# Side-chain replacements in a nanobody against a DUF4224 protein

The target was a DUF4224 domain-containing protein from the Brucella/Ochrobactrum group.

Target sequence: MNSAPQPALIDPRELTPTERKLLREVATYKFYRRRNGWAIPGQGSKVSLRSVDNLSRKHLISDRSECLRLTGVGQMVLAVMQERERAKTERKAAQ

Starting nanobody, numbered sequentially along the chain: QVQLVESGGGLVQAGGSLRLSCAASGSSISDYILGWYRQAPGKQRDFLAVILTSGNTFYADSVKGRFTISRDNAKNTAYLQMNSLKVEDTAVYYCAAVRVGRTILAYWGQGTQVTVSS

This is the structural model for those sequences.
Amino acid sequence: MNSAPQPALIDPRELTPTERKLLREVATYKFYRRRNGWAIPGQGSKVSLRSVDNLSRKHLISDRSECLRLTGVGQMVLAVMQERERAKTERKAAQ
Amino acid sequence: QVQLVESGGGLVQAGGSLRLSCAASGSSISDYILGWYRQAPGKQRDFLAVILTSGNTFYADSVKGRFTISRDNAKNTAYLQMNSLKVEDTAVYYCAAVRVGRTILAYWGQGTQVTVSS
């Protein structure tokens, strides 16, 4: 069966805890460019350029626009993370 | 492992609607995350929508409010309802199935062409 070109799917366990947290945050909040990083408007929270660069090199987020955005690969990696958390909660509830 | 076959593509006028289907065989989709992507000539593959095994859904901003992903586990099929179609929605549409276990297994269909004319 012929497949379309597709990015490699990274297992979220290959990411650091900080990278996984940032991926979730980009899905939830709008981070806008600042002089020395990215931040949510009206909040003091900032994200370092190193953390953004790490996820960008893995093709999970895009920093080419006004705000950080999840890529298509990033959306699927986040979906895998969410699926694992639900399964973990279900196993714990069944004990 | 699962095989995926997309269908329901075709030619449609701007403002129209199409429903894409992704028929699965070889395994039940009930354990799979299902997703829809598209790729226009010369462009990267774009994420559109994903539906988890729980039924929770997520959409790209560009299609939110116009496209709806769904699943029918009894029919072993995923769907993408596309409304208010625009010329820029012209692409080959692919479905994906991802099973999360000790490892991650991902499967893709061969795609179905959607062409939106003005």

All structures and binding effects described here were computed, not measured.

## 1. Binder positions 33 and 104

The first mutant carried leucine in place of Ile33 in CDR1 and lysine in place of Ile104 in CDR3. Ile33 had rested against target Ala79, Val80 and Glu83, and Ile104 against target Leu9, Asp11 and Val80. When these replacements were made, predicted binding went down sharply.

The complex could not be modelled reliably. Burying a charge beside target Leu9 and Val80 may have been costly, but neither replacement could be singled out. The starting design remained the current lead.

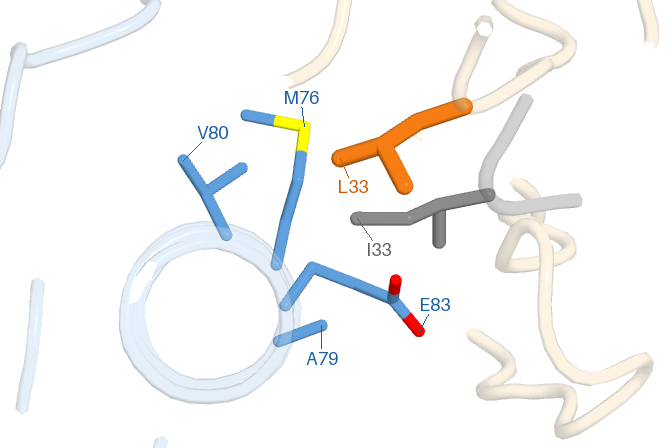
Leucine (orange) in place of Ile33 (gray), with target Met76, Ala79, Val80 and Glu83 in blue. Only one of the repeated predictions is pictured each time, with dashes for its possible hydrogen bonds; the description keeps to bonds found in a majority of the models.

## 2. Binder position 106

Leucine was put in place of Ala106, a CDR3 residue that had only grazed target Leu9. What happened to predicted binding was that it went up.

Leucine also only grazed Leu9, while binder Ser54 gained a contact with target Arg86. The local contacts did not explain the improvement. This mutant became the current lead.

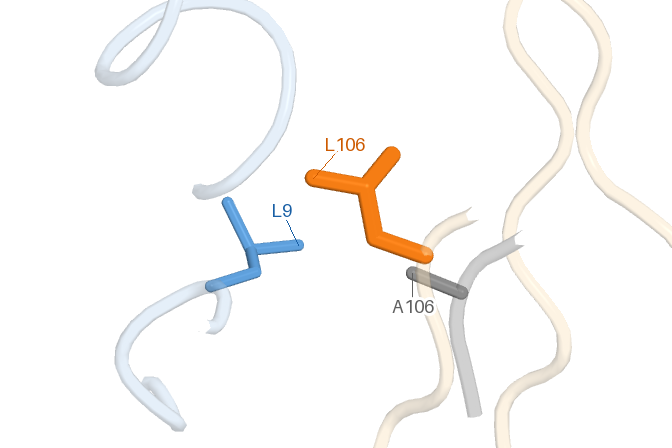
Leucine in place of Ala106, with target Leu9.

## 3. Binder position 54

This mutant had glutamate in place of Ser54, which had lain against target Arg86 from CDR2. With this replacement, recognition was predicted to continue essentially unaltered.

Glutamate kept the contact and added a salt bridge to Arg86. The cost of stripping water from both charges may have cancelled their attraction. The current lead kept serine.

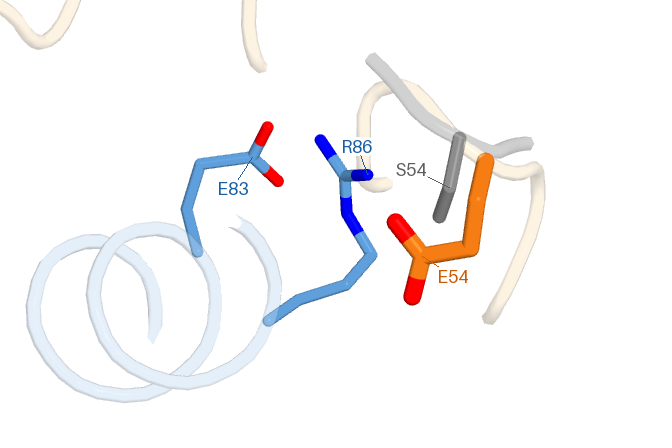
Glutamate in place of Ser54, with target Glu83 and Arg86.

## 4. Binder positions 56 and 104

Aspartate in place of Asn56 accompanied leucine in place of Ile104. Asn56, in CDR2, had lacked a lasting contact, whereas Ile104 had touched target Leu9, Asp11 and Val80. The mutant's predicted affinity rose above that of the current lead.

Asp56 formed a salt bridge with target Arg86. Leu104 kept isoleucine's partners and added a main-chain hydrogen bond to the backbone of target Leu9. Either charge pairing or a better fit along this target loop could have helped. Both replacements were carried forward.

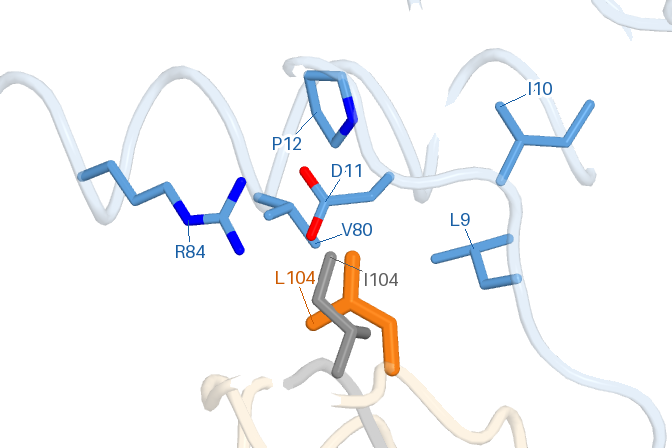
Leucine in place of Ile104, with target Leu9, Asp11 and Val80.

## 5. Binder positions 58 and 106

Tyrosine stood in place of Phe58, and valine in place of Leu106. Phe58, in CDR2, had met target Gln82, while Leu106 had brushed target Gln6, Pro7 and Met76. When both were replaced, computed binding went down.

Tyr58 still met Gln82 and Val106 settled against target Leu9, but the backbone of binder Gly101 lost a hydrogen bond to target Arg84. That loss may have contributed, and the new hydroxyl offered no evident compensation. Neither replacement was kept.

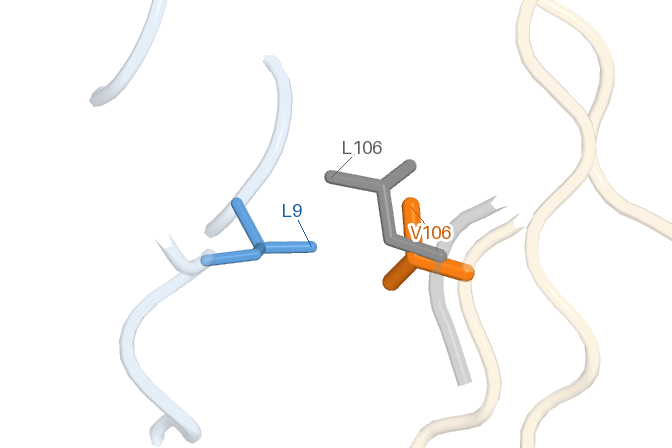
Valine in place of Leu106 near target Leu9, with the previous binder superimposed on the new pose.

## 6. Binder positions 58 and 105

Methionine in place of Phe58 was paired with tyrosine in place of Leu105 in CDR3. The old residues had touched target Gln82 and Ala8, respectively. The predicted effect on binding was an increase.

Met58 reached target Ala79 as well as Gln82, and Tyr105 covered target Pro7 as well as Ala8. Flexible methionine may have fitted the helix better, and aromatic rings often sit well against proline, but the contributions could not be separated. Both entered the current lead.

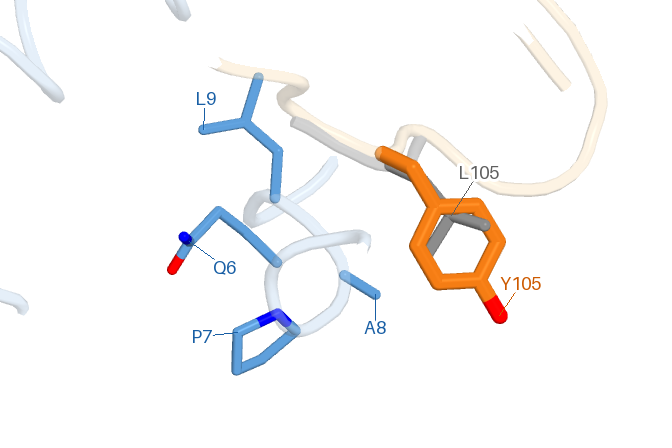
Tyrosine in place of Leu105, with target Gln6 through Leu9.

## 7. Binder positions 28 and 105

This mutant carried threonine in place of Ser28 and arginine in place of Tyr105. Ser28, in CDR1, had held no stable contact, while Tyr105 had covered target Pro7 and Ala8. With these changes, recognition was expected to remain much the same.

Neither new residue engaged the target consistently, although binder Val100 gained contact with target Val80. Either the tyrosine contacts mattered little or that gain offset their loss. The current lead was unchanged.

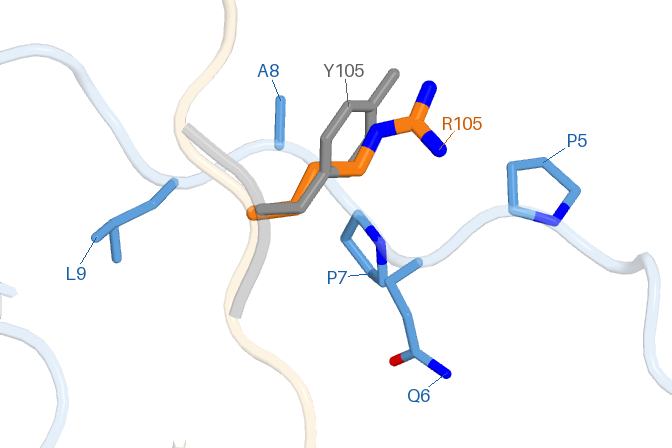
Arginine in place of Tyr105, with target Pro5 through Leu9.

## 8. Binder positions 54 and 100

Methionine in place of Ser54 came with glutamate in place of Val100. Ser54 had touched and hydrogen-bonded to target Arg86, and Val100, in CDR3, had lain against target Glu83. The mutant's computed affinity climbed above that of the current lead.

Met54 gave up the hydrogen bond but stretched along target Arg86 and Glu90. Glu100 lay against target Arg84 and formed a salt bridge with it. Broader packing, charge complementarity or both plausibly helped on this highly charged stretch of helix. The mutant became the current lead.

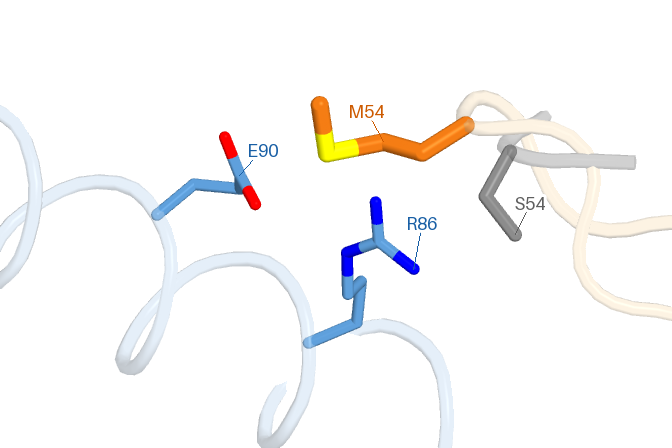
Methionine in place of Ser54, with target Arg86 and Glu90.

## 9. Binder positions 50 and 104

Tyrosine was put in place of Val50, and arginine in place of Leu104. Val50, in CDR2, had touched target Ala79. Leu104 had nestled against target Leu9, Asp11 and Val80, with a backbone hydrogen bond to Leu9. When this pair was introduced, predicted binding fell steeply.

Tyr50 kept Ala79 and hydrogen-bonded to target Gln82. Arg104 merely skimmed target Pro7, Ala8 and Leu9, and the backbone bond passed to binder Thr103. CDR3 had apparently slipped, though tyrosine's bulk might also have hurt. Both replacements were discarded.

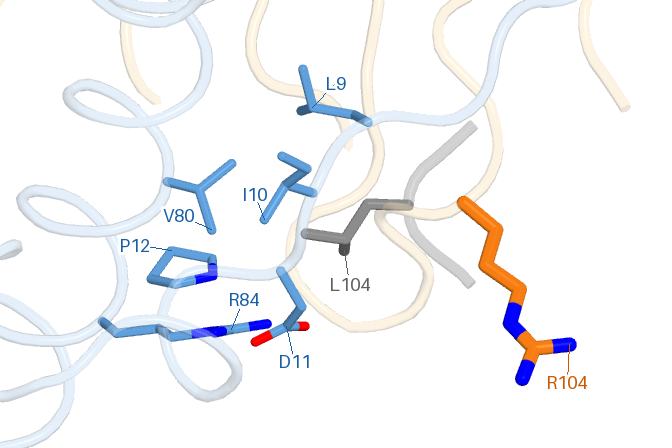
Arginine in place of Leu104, with target Leu9, Asp11, Val80 and Arg84.

## 10. Binder position 104

Arginine in place of Leu104 was next made alone, removing the leucine that had touched target Leu9, Asp11 and Val80. With this replacement, recognition was predicted to deteriorate severely.

The backbone bond to Leu9 survived, but the side-chain packing vanished and the binder shifted, bringing its Thr103 against target Val80. Arginine alone thus sufficed for a large loss, probably because its long, charged chain suited the nonpolar Leu9 and Val80 poorly. It formed no salt bridge with Asp11. The current lead kept leucine.

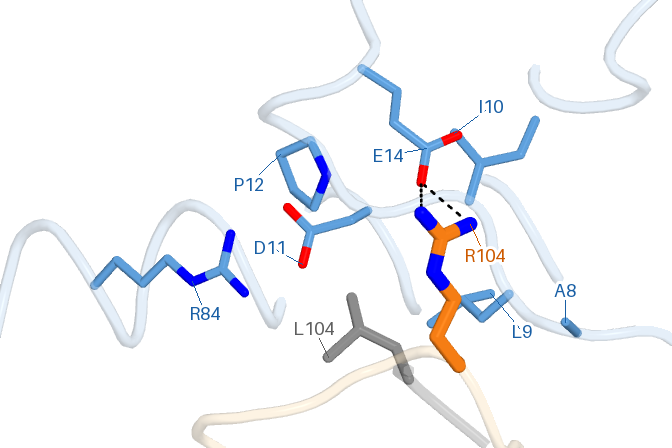
Arginine in place of Leu104, with target Leu9, Asp11, Glu14 and Arg84.

## 11. Binder position 33

This mutant had proline in place of Ile33, which had rested on target Ala79, Val80 and Glu83. What followed in the model was a large drop in binding.

Proline retained only a glancing contact with Glu83. Binder Leu52 and Glu100 lost their packing against target Gln82 and Arg84, respectively, although binder Met54 gained contacts with target Glu83 and Ala87. Proline probably lacked isoleucine's reach and may have distorted the backbone. It was not retained.

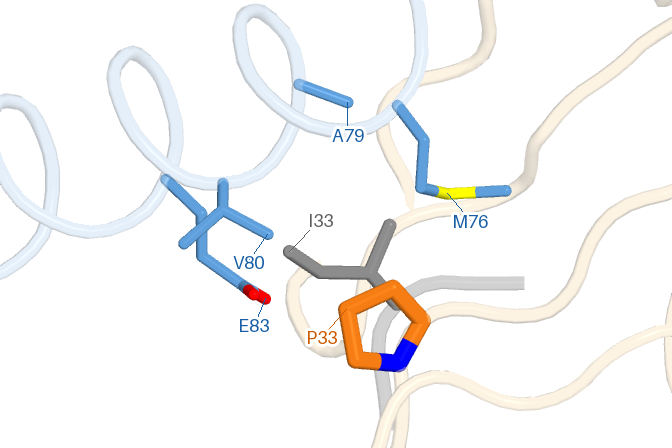
Proline in place of Ile33, with target Met76, Ala79, Val80 and Glu83.

## 12. Binder positions 56 and 58

Isoleucine in place of Asp56 was combined with tryptophan in place of Met58. Asp56 had formed a salt bridge with target Arg86, and Met58 had touched target Gln82. The mutant's predicted affinity stayed about level with that of the current lead.

Ile56 touched Arg86 without charge pairing. Trp58 spread over target Leu78, Ala79 and Gln82 and hydrogen-bonded to target Gln75. Meanwhile binder Val50 left target Ala79, and binder Met54 left target Glu90. Gains and losses apparently balanced, and the current lead stood.

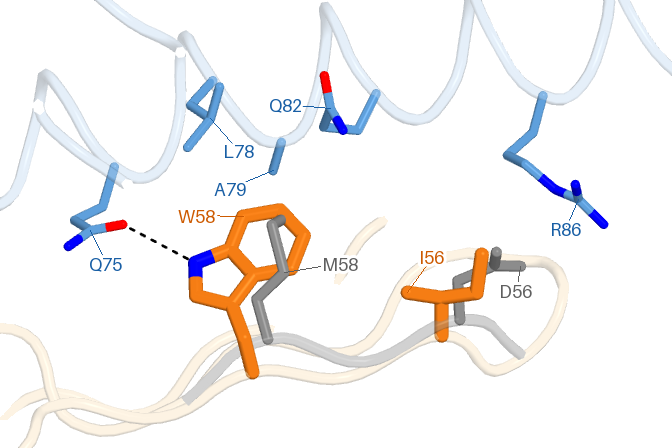
Tryptophan in place of Met58 and isoleucine in place of Asp56, with target Gln75, Leu78, Ala79, Gln82 and Arg86.

## 13. Binder position 50

Isoleucine stood in place of Val50, which had contacted target Ala79. When this replacement was made, computed binding hardly moved.

Isoleucine reached target Gln75 and Met76 as well as Ala79. The site seemed to have room for the extra carbon without rewarding it. Valine remained in the current lead.

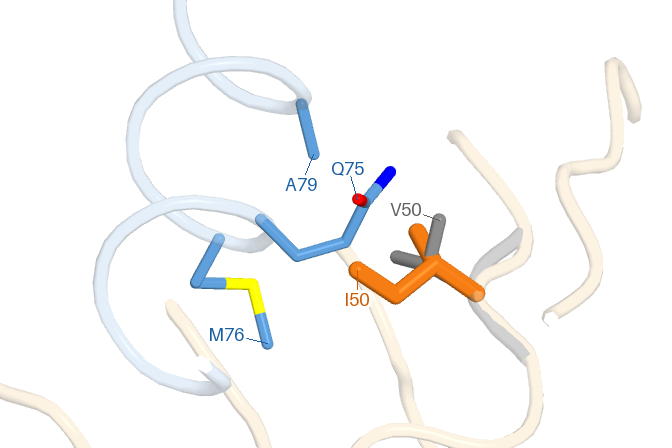
Isoleucine in place of Val50, with target Gln75, Met76 and Ala79.

## 14. Binder positions 54 and 104

Arginine in place of Met54 accompanied tyrosine in place of Leu104. Met54 had lain along target Arg86 and Glu90, and Leu104 against target Leu9, Asp11 and Val80. With both replaced, recognition was expected to deteriorate greatly.

Arg54 formed a salt bridge with Glu90 but left Arg86. Tyr104 preserved leucine's contacts, backbone bond included, and added packing and a hydrogen bond with target Arg84. These contacts did not explain the loss, though crowding by the ring or repulsion from Arg86 was possible. Neither replacement was kept.

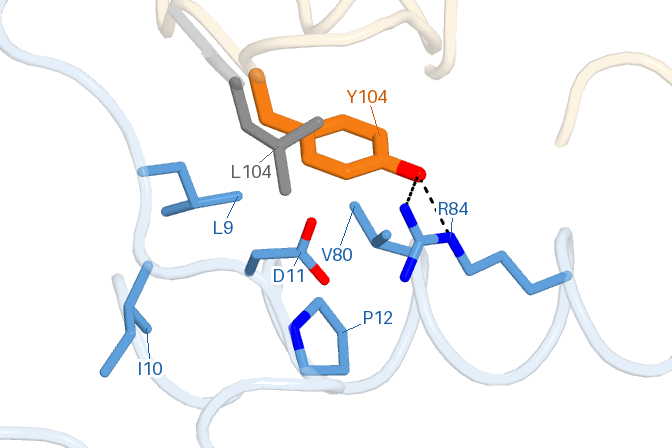
Tyrosine in place of Leu104, with target Leu9, Asp11, Val80 and Arg84.

## 15. Binder position 101

Alanine was put in place of Gly101, a CDR3 residue that had brushed target Arg13. The predicted result was that binding stayed put.

Alanine only grazed target Asp11 and Arg13, probably too lightly to matter. Binder Glu100 lost its packing on target Arg84 and approached the like-charged Asp11, with no evident net penalty. The current lead kept glycine.

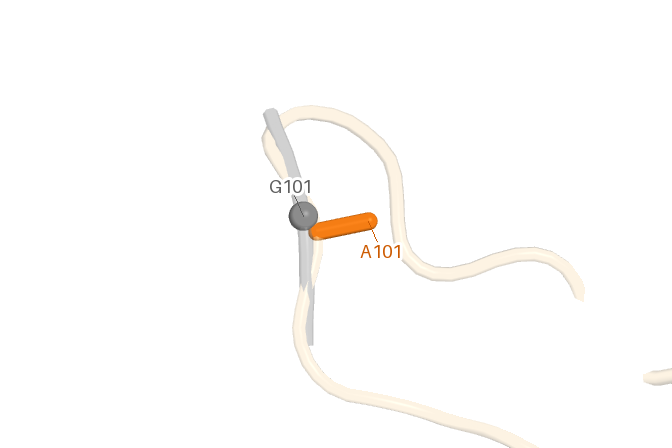
Alanine in place of Gly101, with no target residue near enough to be drawn.

## 16. Binder positions 104 and 105

This mutant carried threonine in place of Leu104 and leucine in place of Tyr105. Leu104 had engaged target Leu9, Asp11 and Val80, while Tyr105 had lightly touched target Pro5 through Ala8. The mutant's predicted affinity sank far below that of the current lead.

Thr104 lost the backbone bond and only skimmed target Ala8, Leu9 and Asp11, and Leu105 found no lasting partner. The binder shifted, shedding CDR2 contacts with target Gln82, Glu83 and Glu90. Since position 105 had tolerated arginine, the small, polar threonine was the likelier cause, although it was not tested alone. Neither replacement was adopted.

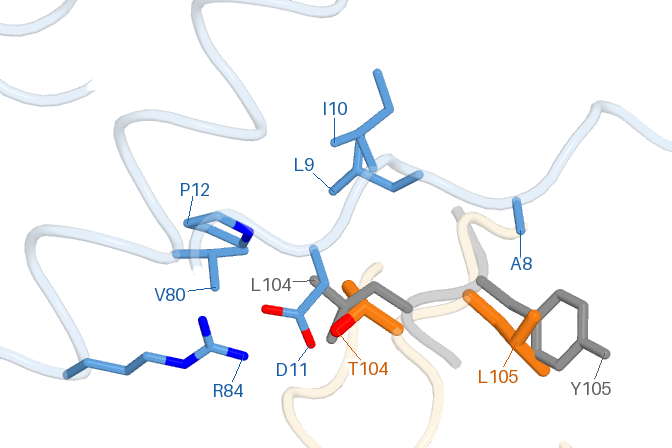
Threonine in place of Leu104 and leucine in place of Tyr105, with target Ala8, Leu9, Asp11 and Val80.

## The resulting design and the target's preferences

Mutant 8 was the best design overall and was predicted to bind far better than the starting nanobody. It had acquired Met54, Asp56, Met58, Glu100, Leu104, Tyr105 and Leu106.

Final sequence: QVQLVESGGGLVQAGGSLRLSCAASGSSISDYILGWYRQAPGKQRDFLAVILTMGDTMYADSVKGRFTISRDNAKNTAYLQMNSLKVEDTAVYYCAAVREGRTLYLYWGQGTQVTVSS

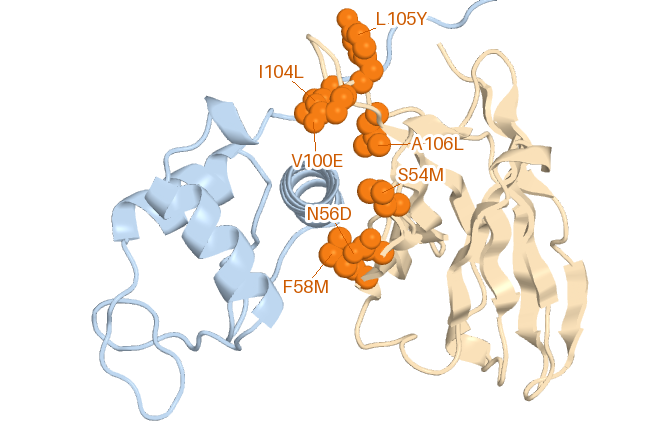
The final complex, with the target pale blue, the binder pale orange and the side chains that differ from the start as orange spheres.

The predictions favored an aliphatic core: binder Leu104 against target Leu9 and Val80, and binder Ile33 against target Ala79, Val80 and Glu83. Leucine was preferred to alanine at binder position 106, and in the final model it touched target Met76. The backbones of Leu104 and Leu106 hydrogen-bonded to the target loop at Leu9 and Pro7. Binder Tyr37, Phe47, Leu52, Thr53 and Val98 also lined the target helix but were never varied.

Around this core, the predictions favored acidic binder residues at 56 and 100, facing target Arg86 and Arg84, along with methionines at 54 and 58, although each arrived with a second replacement. Binder positions 28, 101 and 105 appeared more permissive, and an added salt bridge or wider contact did not ensure a gain. The clearest things to avoid were proline at binder position 33 and arginine at 104. Lysine, tyrosine and threonine at 104, tried only in pairs, also accompanied large predicted losses, pointing to a medium-sized aliphatic side chain there.